# Redesigning a nanobody against a Companilactobacillus transcriptional regulator

The starting design was a 126-residue nanobody (VHH) modelled against a transcriptional regulator from Companilactobacillus, or possibly one domain of it. All structures and binding outcomes described here were predicted by computation, and none was measured in an assay.

Target sequence: MFSYGKDTIAVAPGATIYEQIVDRKITISDFSQKIGMNKKDTEQLFTGKIEITPEIANKLTKILGIPTTFWLNMEAQYRDDLKQIKLEQKDSGCNFSKIEN

Starting nanobody: QVQLQESGGGLVQAGGSLRLSCAASGNTAYILVTGWYRQAPGKERELVASILVFGSTDYADSVKGRFTISRDNAKNTVYLQMNSLKPEDTAVYYCAAAKGYVYSSSGNGTGRYSYWGQGTQVTVSS

Here is the predicted structure of the unmutated complex.
């Protein structure tokens, strides 16, 4: 097994969202209010547990000025990567971490 | 660039307690997740606990109920309170931080670790 040992990684789109709000000096609390999510749902958005739907992507565009297609494409790639990770974890027979979906 | 400095390691008897500290300095604003990892001799580095910028926590099964991760935002410091220590907890403990939440096929799947401390030794004697 390699040190990292991965065949596929999936980076939650929330990394890009968080970077953008930090750059714009938008607090997490203010972002939660603007996106219409409570604290728990905002955390789940950042960790990729909540899907970026067209509705959420539109709100991200209004808050951050980045087109909805960018967010939707990022989300689609993320979900595809998660699906591939689940297949690789089952095939390996040795799973050190698991995705609940 | 972010610098992480661990402290609080040492020698302790089984059943004892230690509190590790991870002080972060530099451009820390983008850190989404901070975690504690440990590596025992001859073993792979493993996740012990992690904490998100909002305060949500996650723990390895082997330490649940015994270890507590917490953050002091004013001090830019993350703590690992380790209680009911066992000889198998002996390891070098590393603080790590990342700006993104990452899953992988073969890793522990929390955070993509951009920054690492140099480690602090914890030795639990029987």

Residues are numbered sequentially along each chain, without an antibody numbering scheme. All three binding loops met the target. In CDR1, Y30 lay across a target helix at E19, V22 and D23, while L32 touched target Y18 and F46. In CDR2, F54 sat among target I28, K39, T42, E43 and F46. CDR3 ran alongside a target strand, with the backbones of Y101, Y103 and S105 hydrogen-bonded to those of target A12, A10 and T8. This design served as the first running best, and each candidate was built from the running best and compared with it.

1. G111N greatly improved predicted binding and became the running best. The glycine in CDR3 had made no steady contact, whereas asparagine rested against target I9, and binder S105 also gained contact with target I85. Replacing a flexible glycine may have steadied the loop, so the benefit need not have come from the amide group itself.

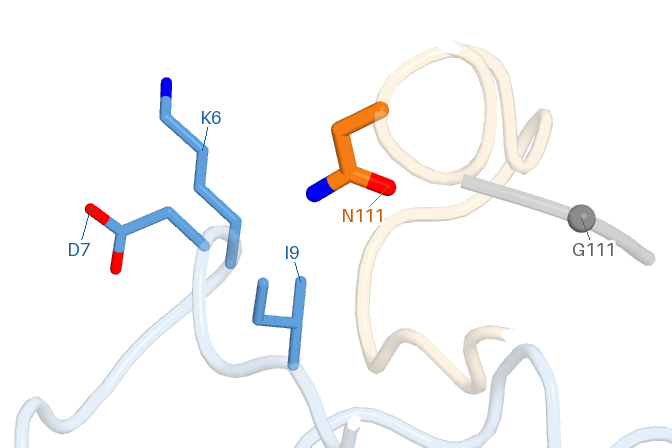
G111N near target K6, D7 and I9, with the old binder laid onto the new pose, the old residue in gray, the new side chain in orange and target residues in blue. These views use one predicted model apiece and draw its polar contacts as dashes; the text follows the consensus of the predictions, so the two can differ.

2. A29D/G55D left predicted binding essentially unchanged, and neither mutation was kept. Position 29 in CDR1 held its hydrogen bond to target Y18 through the backbone, which alanine and aspartate can supply alike. Position 55 in CDR2 had no lasting contact before or after, so neither new carboxylate found a steady partner on the target.

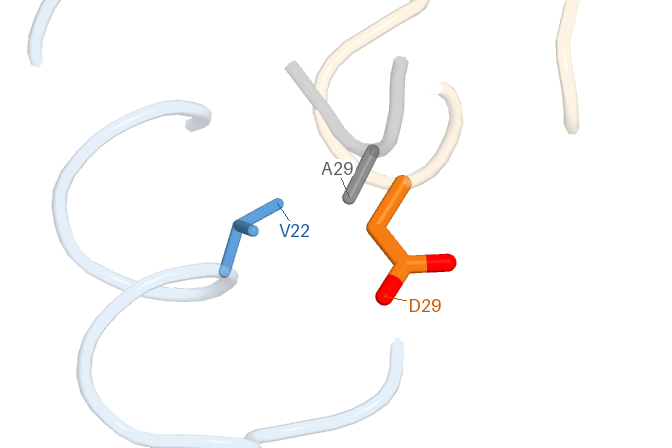
A29D beside target V22.

3. S56T/G107P was favored by the calculation, and both mutations entered the running best. In CDR2, threonine preserved serine's hydrogen bond to target E43 and, being a methyl group larger, also packed against that residue. In CDR3, proline reached target F96, where glycine had made no steady contact. The candidate did not show how much either change contributed.

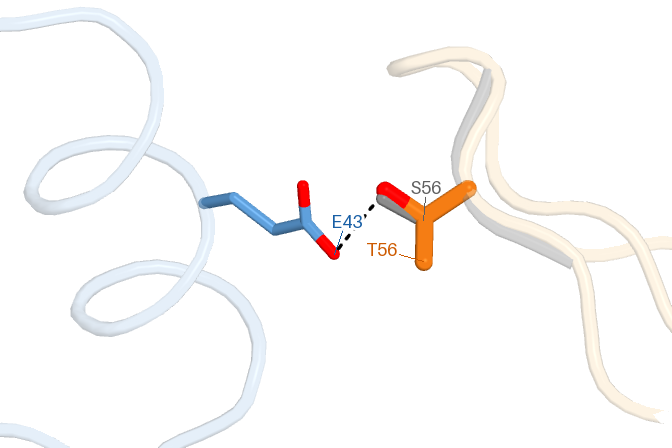
S56T beside target E43.

4. Y30W was predicted to impair binding severely and was discarded. The CDR1 tyrosine had lain against target E19, V22 and D23 and formed a hydrogen bond with D23. With tryptophan, the nanobody could not be placed reliably. The larger ring system, which lacks a hydroxyl, probably could not reproduce tyrosine's fit along this helix.

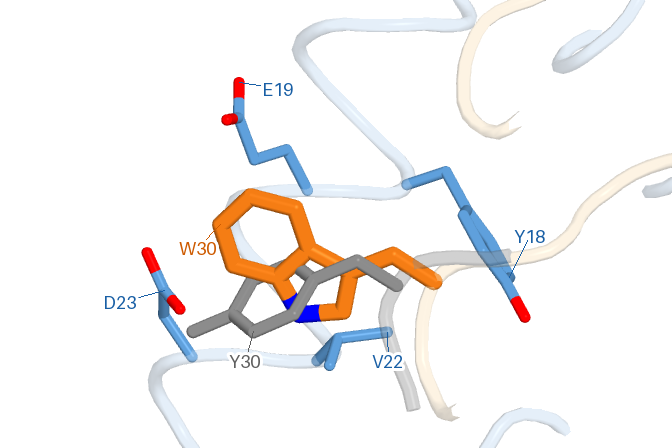
Y30W with target Y18, E19, V22 and D23.

5. With I31P/L32T, predicted binding was sharply reduced, and the running best stood. In CDR1, I31 had only grazed target Y18, while L32 had packed against it. The candidate gave no dependable model of the complex. Proline may have distorted the loop, or the smaller, more polar threonine may have covered the aromatic surface poorly.

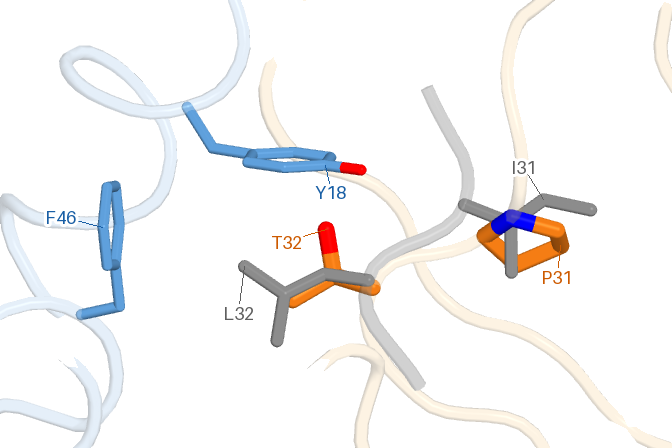
I31P/L32T laid onto the earlier design's pose, with target Y18 and F46.

6. A29D/L32F improved predicted binding, and the pair was carried forward. In the running best, L32 had contacted only target Y18, but F32 spanned Y18, F46 and T47. D29 retained the backbone hydrogen bond to Y18. Elsewhere, binder F54 gained packing against target K39, and binder L52 lost contact with target T47. A ring filling this aromatic patch was a plausible explanation, especially as A29D had been part of a neutral pair earlier, but L32F was not tested alone.

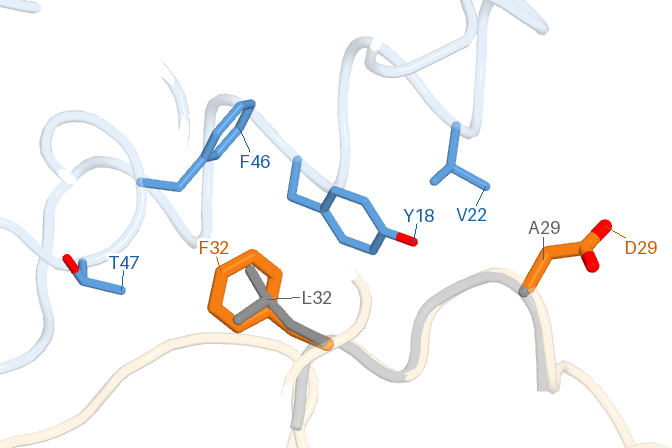
A29D/L32F with target Y18, V22, F46 and T47.

7. S104R/S106P was strongly disfavored by the calculation and was dropped. Both CDR3 serines had made backbone hydrogen bonds to target S97, and S106 had also touched target D7. No trustworthy binding geometry emerged for the candidate. A bulky arginine could have crowded the end of the paired strand, and proline, which restricts the backbone and lacks an amide hydrogen, could have bent it.

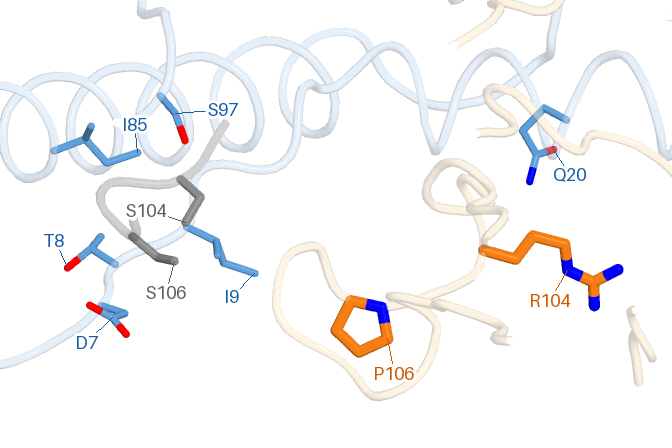
S104R/S106P laid onto the earlier design's pose, with target residues including D7, T8, I85 and S97.

8. D29A/N111A made no appreciable difference to predicted binding, so D29 and N111 stayed. The backbone hydrogen bond from position 29 to target Y18 again survived. A111 only brushed target I9, and binder Y103 and P107 lost their contacts with target I99 and F96, respectively. Tolerance of these losses suggested that the earlier gain at position 111 owed more to replacing glycine than to asparagine in particular.

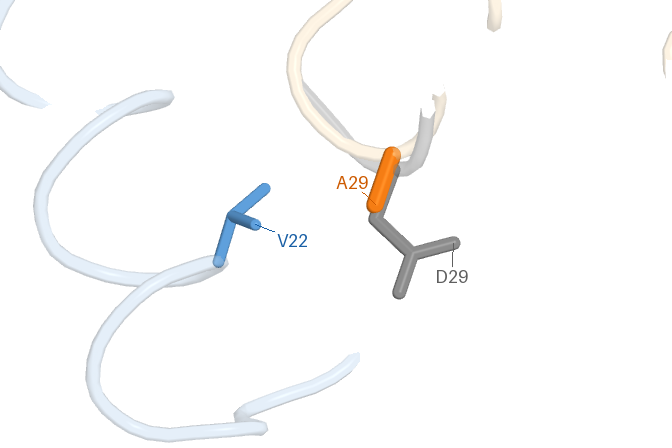
D29A beside target V22.

9. Y101F/G109P reduced predicted binding and was set aside. In CDR3, F101 kept both the backbone pairing with target A12 and the packing against target T47. Position 109 had no steady contact as either residue, and binder S106 even gained a hydrogen bond to target D7. The contacts did not explain the decline.

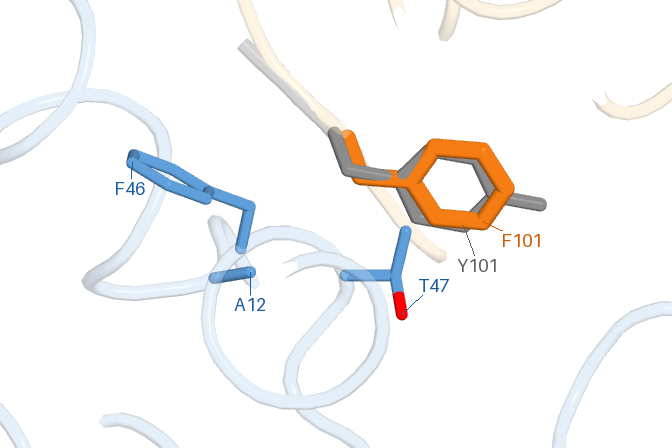
Y101F with target A12, F46 and T47.

10. For Y30L/I31W, the calculation predicted a large loss of binding, and the running best was retained. Leucine removed the ring and hydroxyl of the tyrosine that had engaged target E19, V22 and D23, while tryptophan added bulk where I31 had scarcely met target Y18. The modelled complex was too uncertain to assign new contacts, and either CDR1 mutation could have been responsible.

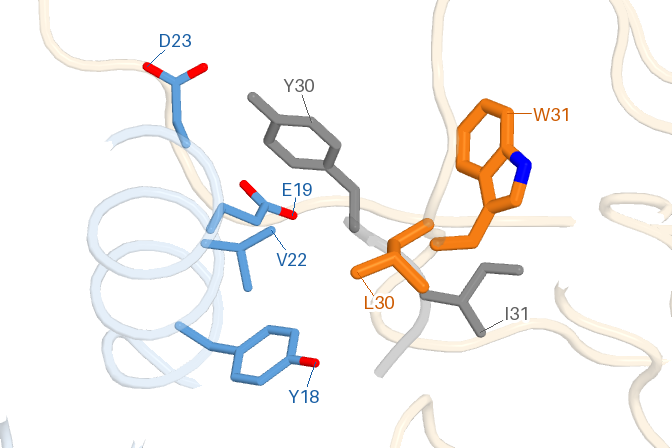
Y30L/I31W with target Y18, E19, V22 and D23.

11. Y30K/F54A greatly reduced predicted binding and was rejected. A flexible, charged lysine replaced the CDR1 tyrosine on the target helix. In CDR2, alanine left only a methyl group where phenylalanine had nestled among target I28, K39, T42, E43 and F46. The nanobody had no reliable placement, plausibly because it had lost aromatic packing, although the two mutations' effects could not be separated.

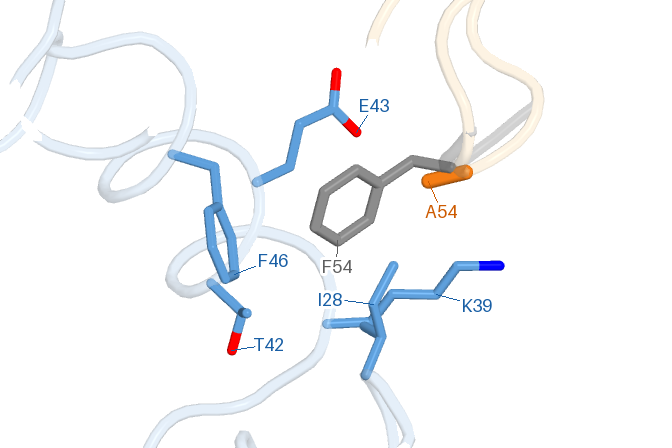
F54A laid onto the earlier design's pose, with target I28, K39, T42, E43 and F46.

12. Y30V was disfavored by the calculation and was not kept. Valine made only glancing contact with target Y18 and V22, in place of tyrosine's broad packing and hydrogen bond to target D23. Since both this smaller side chain and the larger tryptophan had fared worse as single mutations, the site appeared to favor tyrosine's particular reach, shape and polar tip.

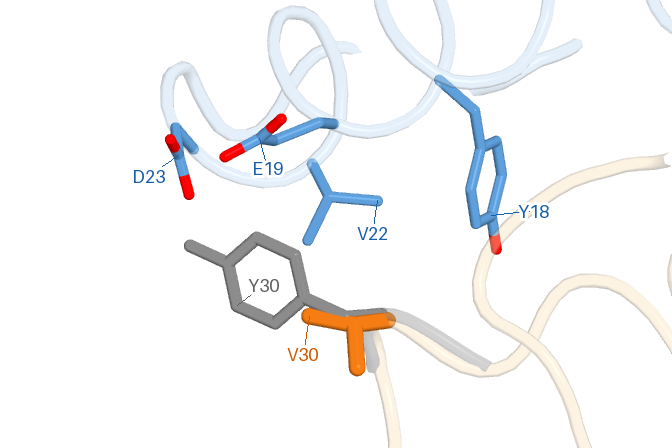
Y30V with target Y18, E19, V22 and D23.

13. After P107A, predicted binding was about the same, and proline remained in the running best. Alanine gave up the contact with target F96, which therefore seemed to contribute little. The gain in candidate 3 could instead have come from S56T, from removing glycine at position 107, or from both.

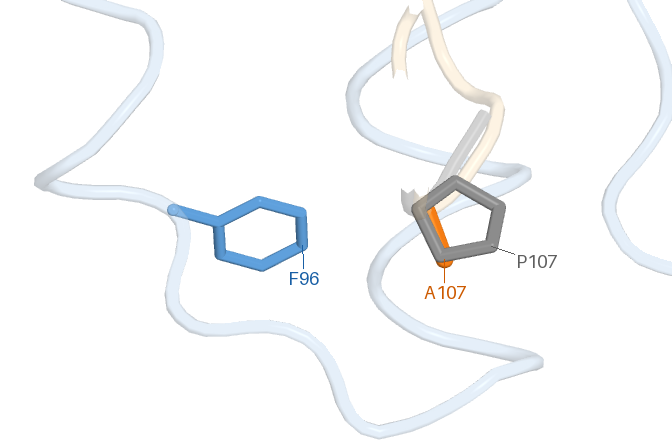
P107A with target F96.

14. Y101R/S105N was predicted to impair binding greatly and went no further. Both CDR3 residues had paired with the target backbone, Y101 at A12 and S105 at T8. Y101 had also leaned on target T47, while S105 had fitted against target I85 and E88, with side-chain hydrogen bonds to E88 and the T8 backbone. The candidate could not be positioned with confidence. Asparagine may have been too large for serine's niche, or arginine a poor substitute for the ring.

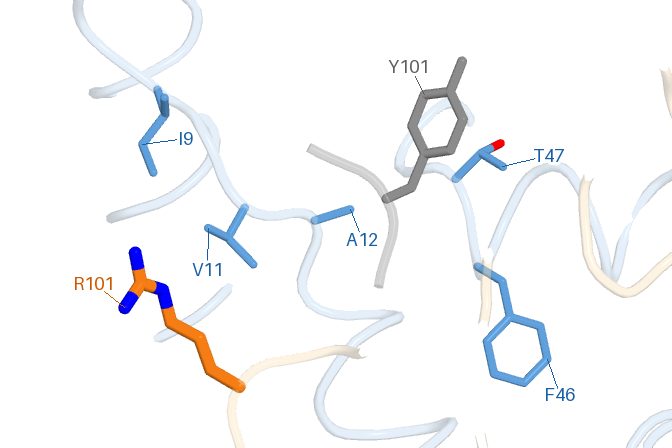
Y101R laid onto the earlier design's pose, with target I9, V11, A12, F46 and T47.

15. Y103W/S104Y was heavily disfavored by the calculation, leaving the running best in place. In CDR3, W103 kept the backbone pairing with target A10 and the packing against target Y78 and L82, and added a hydrogen bond to Y78. However, it lost tyrosine's hydrogen bond to the target T47 backbone and its contact with target I99. The backbone hydrogen bond of position 104 moved from target S97 to Q89. Binder D29, F54 and S105 also lost contacts with target Y18, K39 and I85, respectively, suggesting that the added bulk had shifted the wider interface.

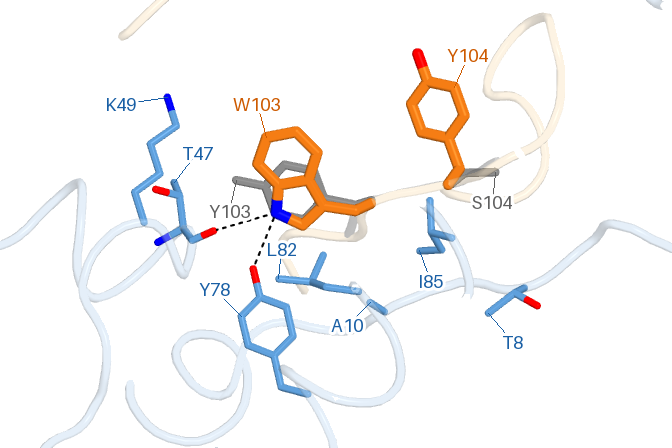
Y103W/S104Y with target residues including A10, T47, Y78, L82 and I85.

16. S106Q left predicted binding effectively unchanged and was not adopted. In CDR3, glutamine formed a hydrogen bond to target D7 in place of serine's packing there and its backbone hydrogen bond to target S97. Binder Y103 also lost contact with target I99. The new bond may have offset these losses, or all of these contacts may have mattered little.

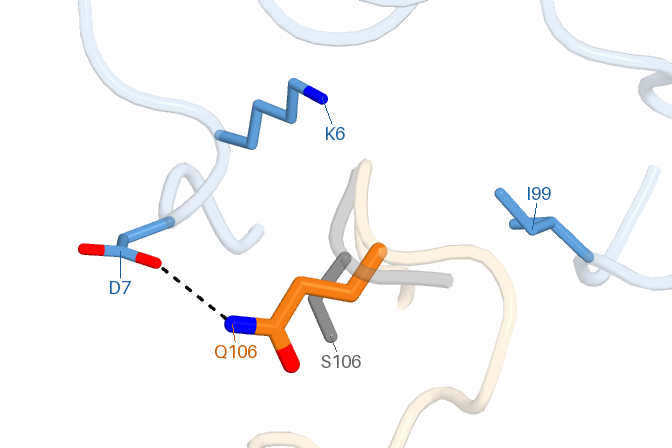
S106Q with target K6, D7 and I99.

The best design overall was candidate 6, which carried A29D/L32F/S56T/G107P/G111N. Its predicted binding was greatly improved over that of the starting design, and its interface was modelled with confidence.

Final nanobody: QVQLQESGGGLVQAGGSLRLSCAASGNTDYIFVTGWYRQAPGKERELVASILVFGTTDYADSVKGRFTISRDNAKNTVYLQMNSLKPEDTAVYYCAAAKGYVYSSSPNGTNRYSYWGQGTQVTVSS

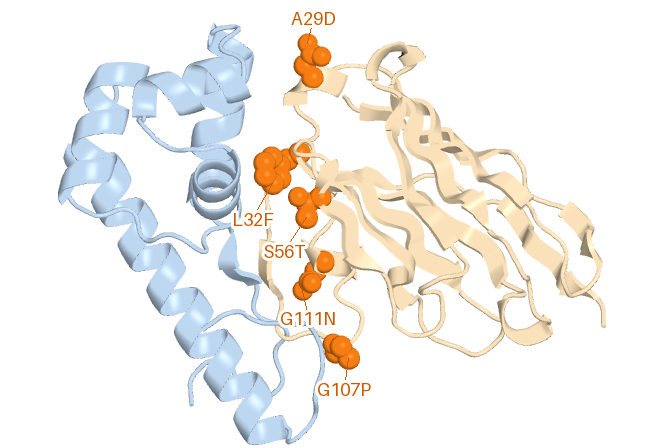
The final complex, with the target in pale blue, the nanobody in pale orange and the side chains that differ from the start as orange spheres.

Taken together, the predictions favored a binder that paired its CDR3 backbone with target T8, A10 and A12 and set aromatic side chains against the nearby helices. The preferred design had tyrosine at 30 for target E19, V22 and D23, phenylalanine at 32 for target Y18, F46 and T47, and phenylalanine at 54 for the patch around target I28 and F46. A small hydroxyl-bearing residue at 56 met target E43. Along the paired strand, it had tyrosines at 101 and 103 and small serines at 104 and 105, although these were varied only in double mutants. Position 111 favored asparagine over glycine, with alanine apparently serving too, while 29, 106 and 107 tolerated the alternatives of alanine, glutamine and alanine, respectively. The calculations argued against replacing Y30, and against combinations that shrank the side chain at 32 or 54, added bulk at 103 to 105, or put proline at 31, 106 or 109.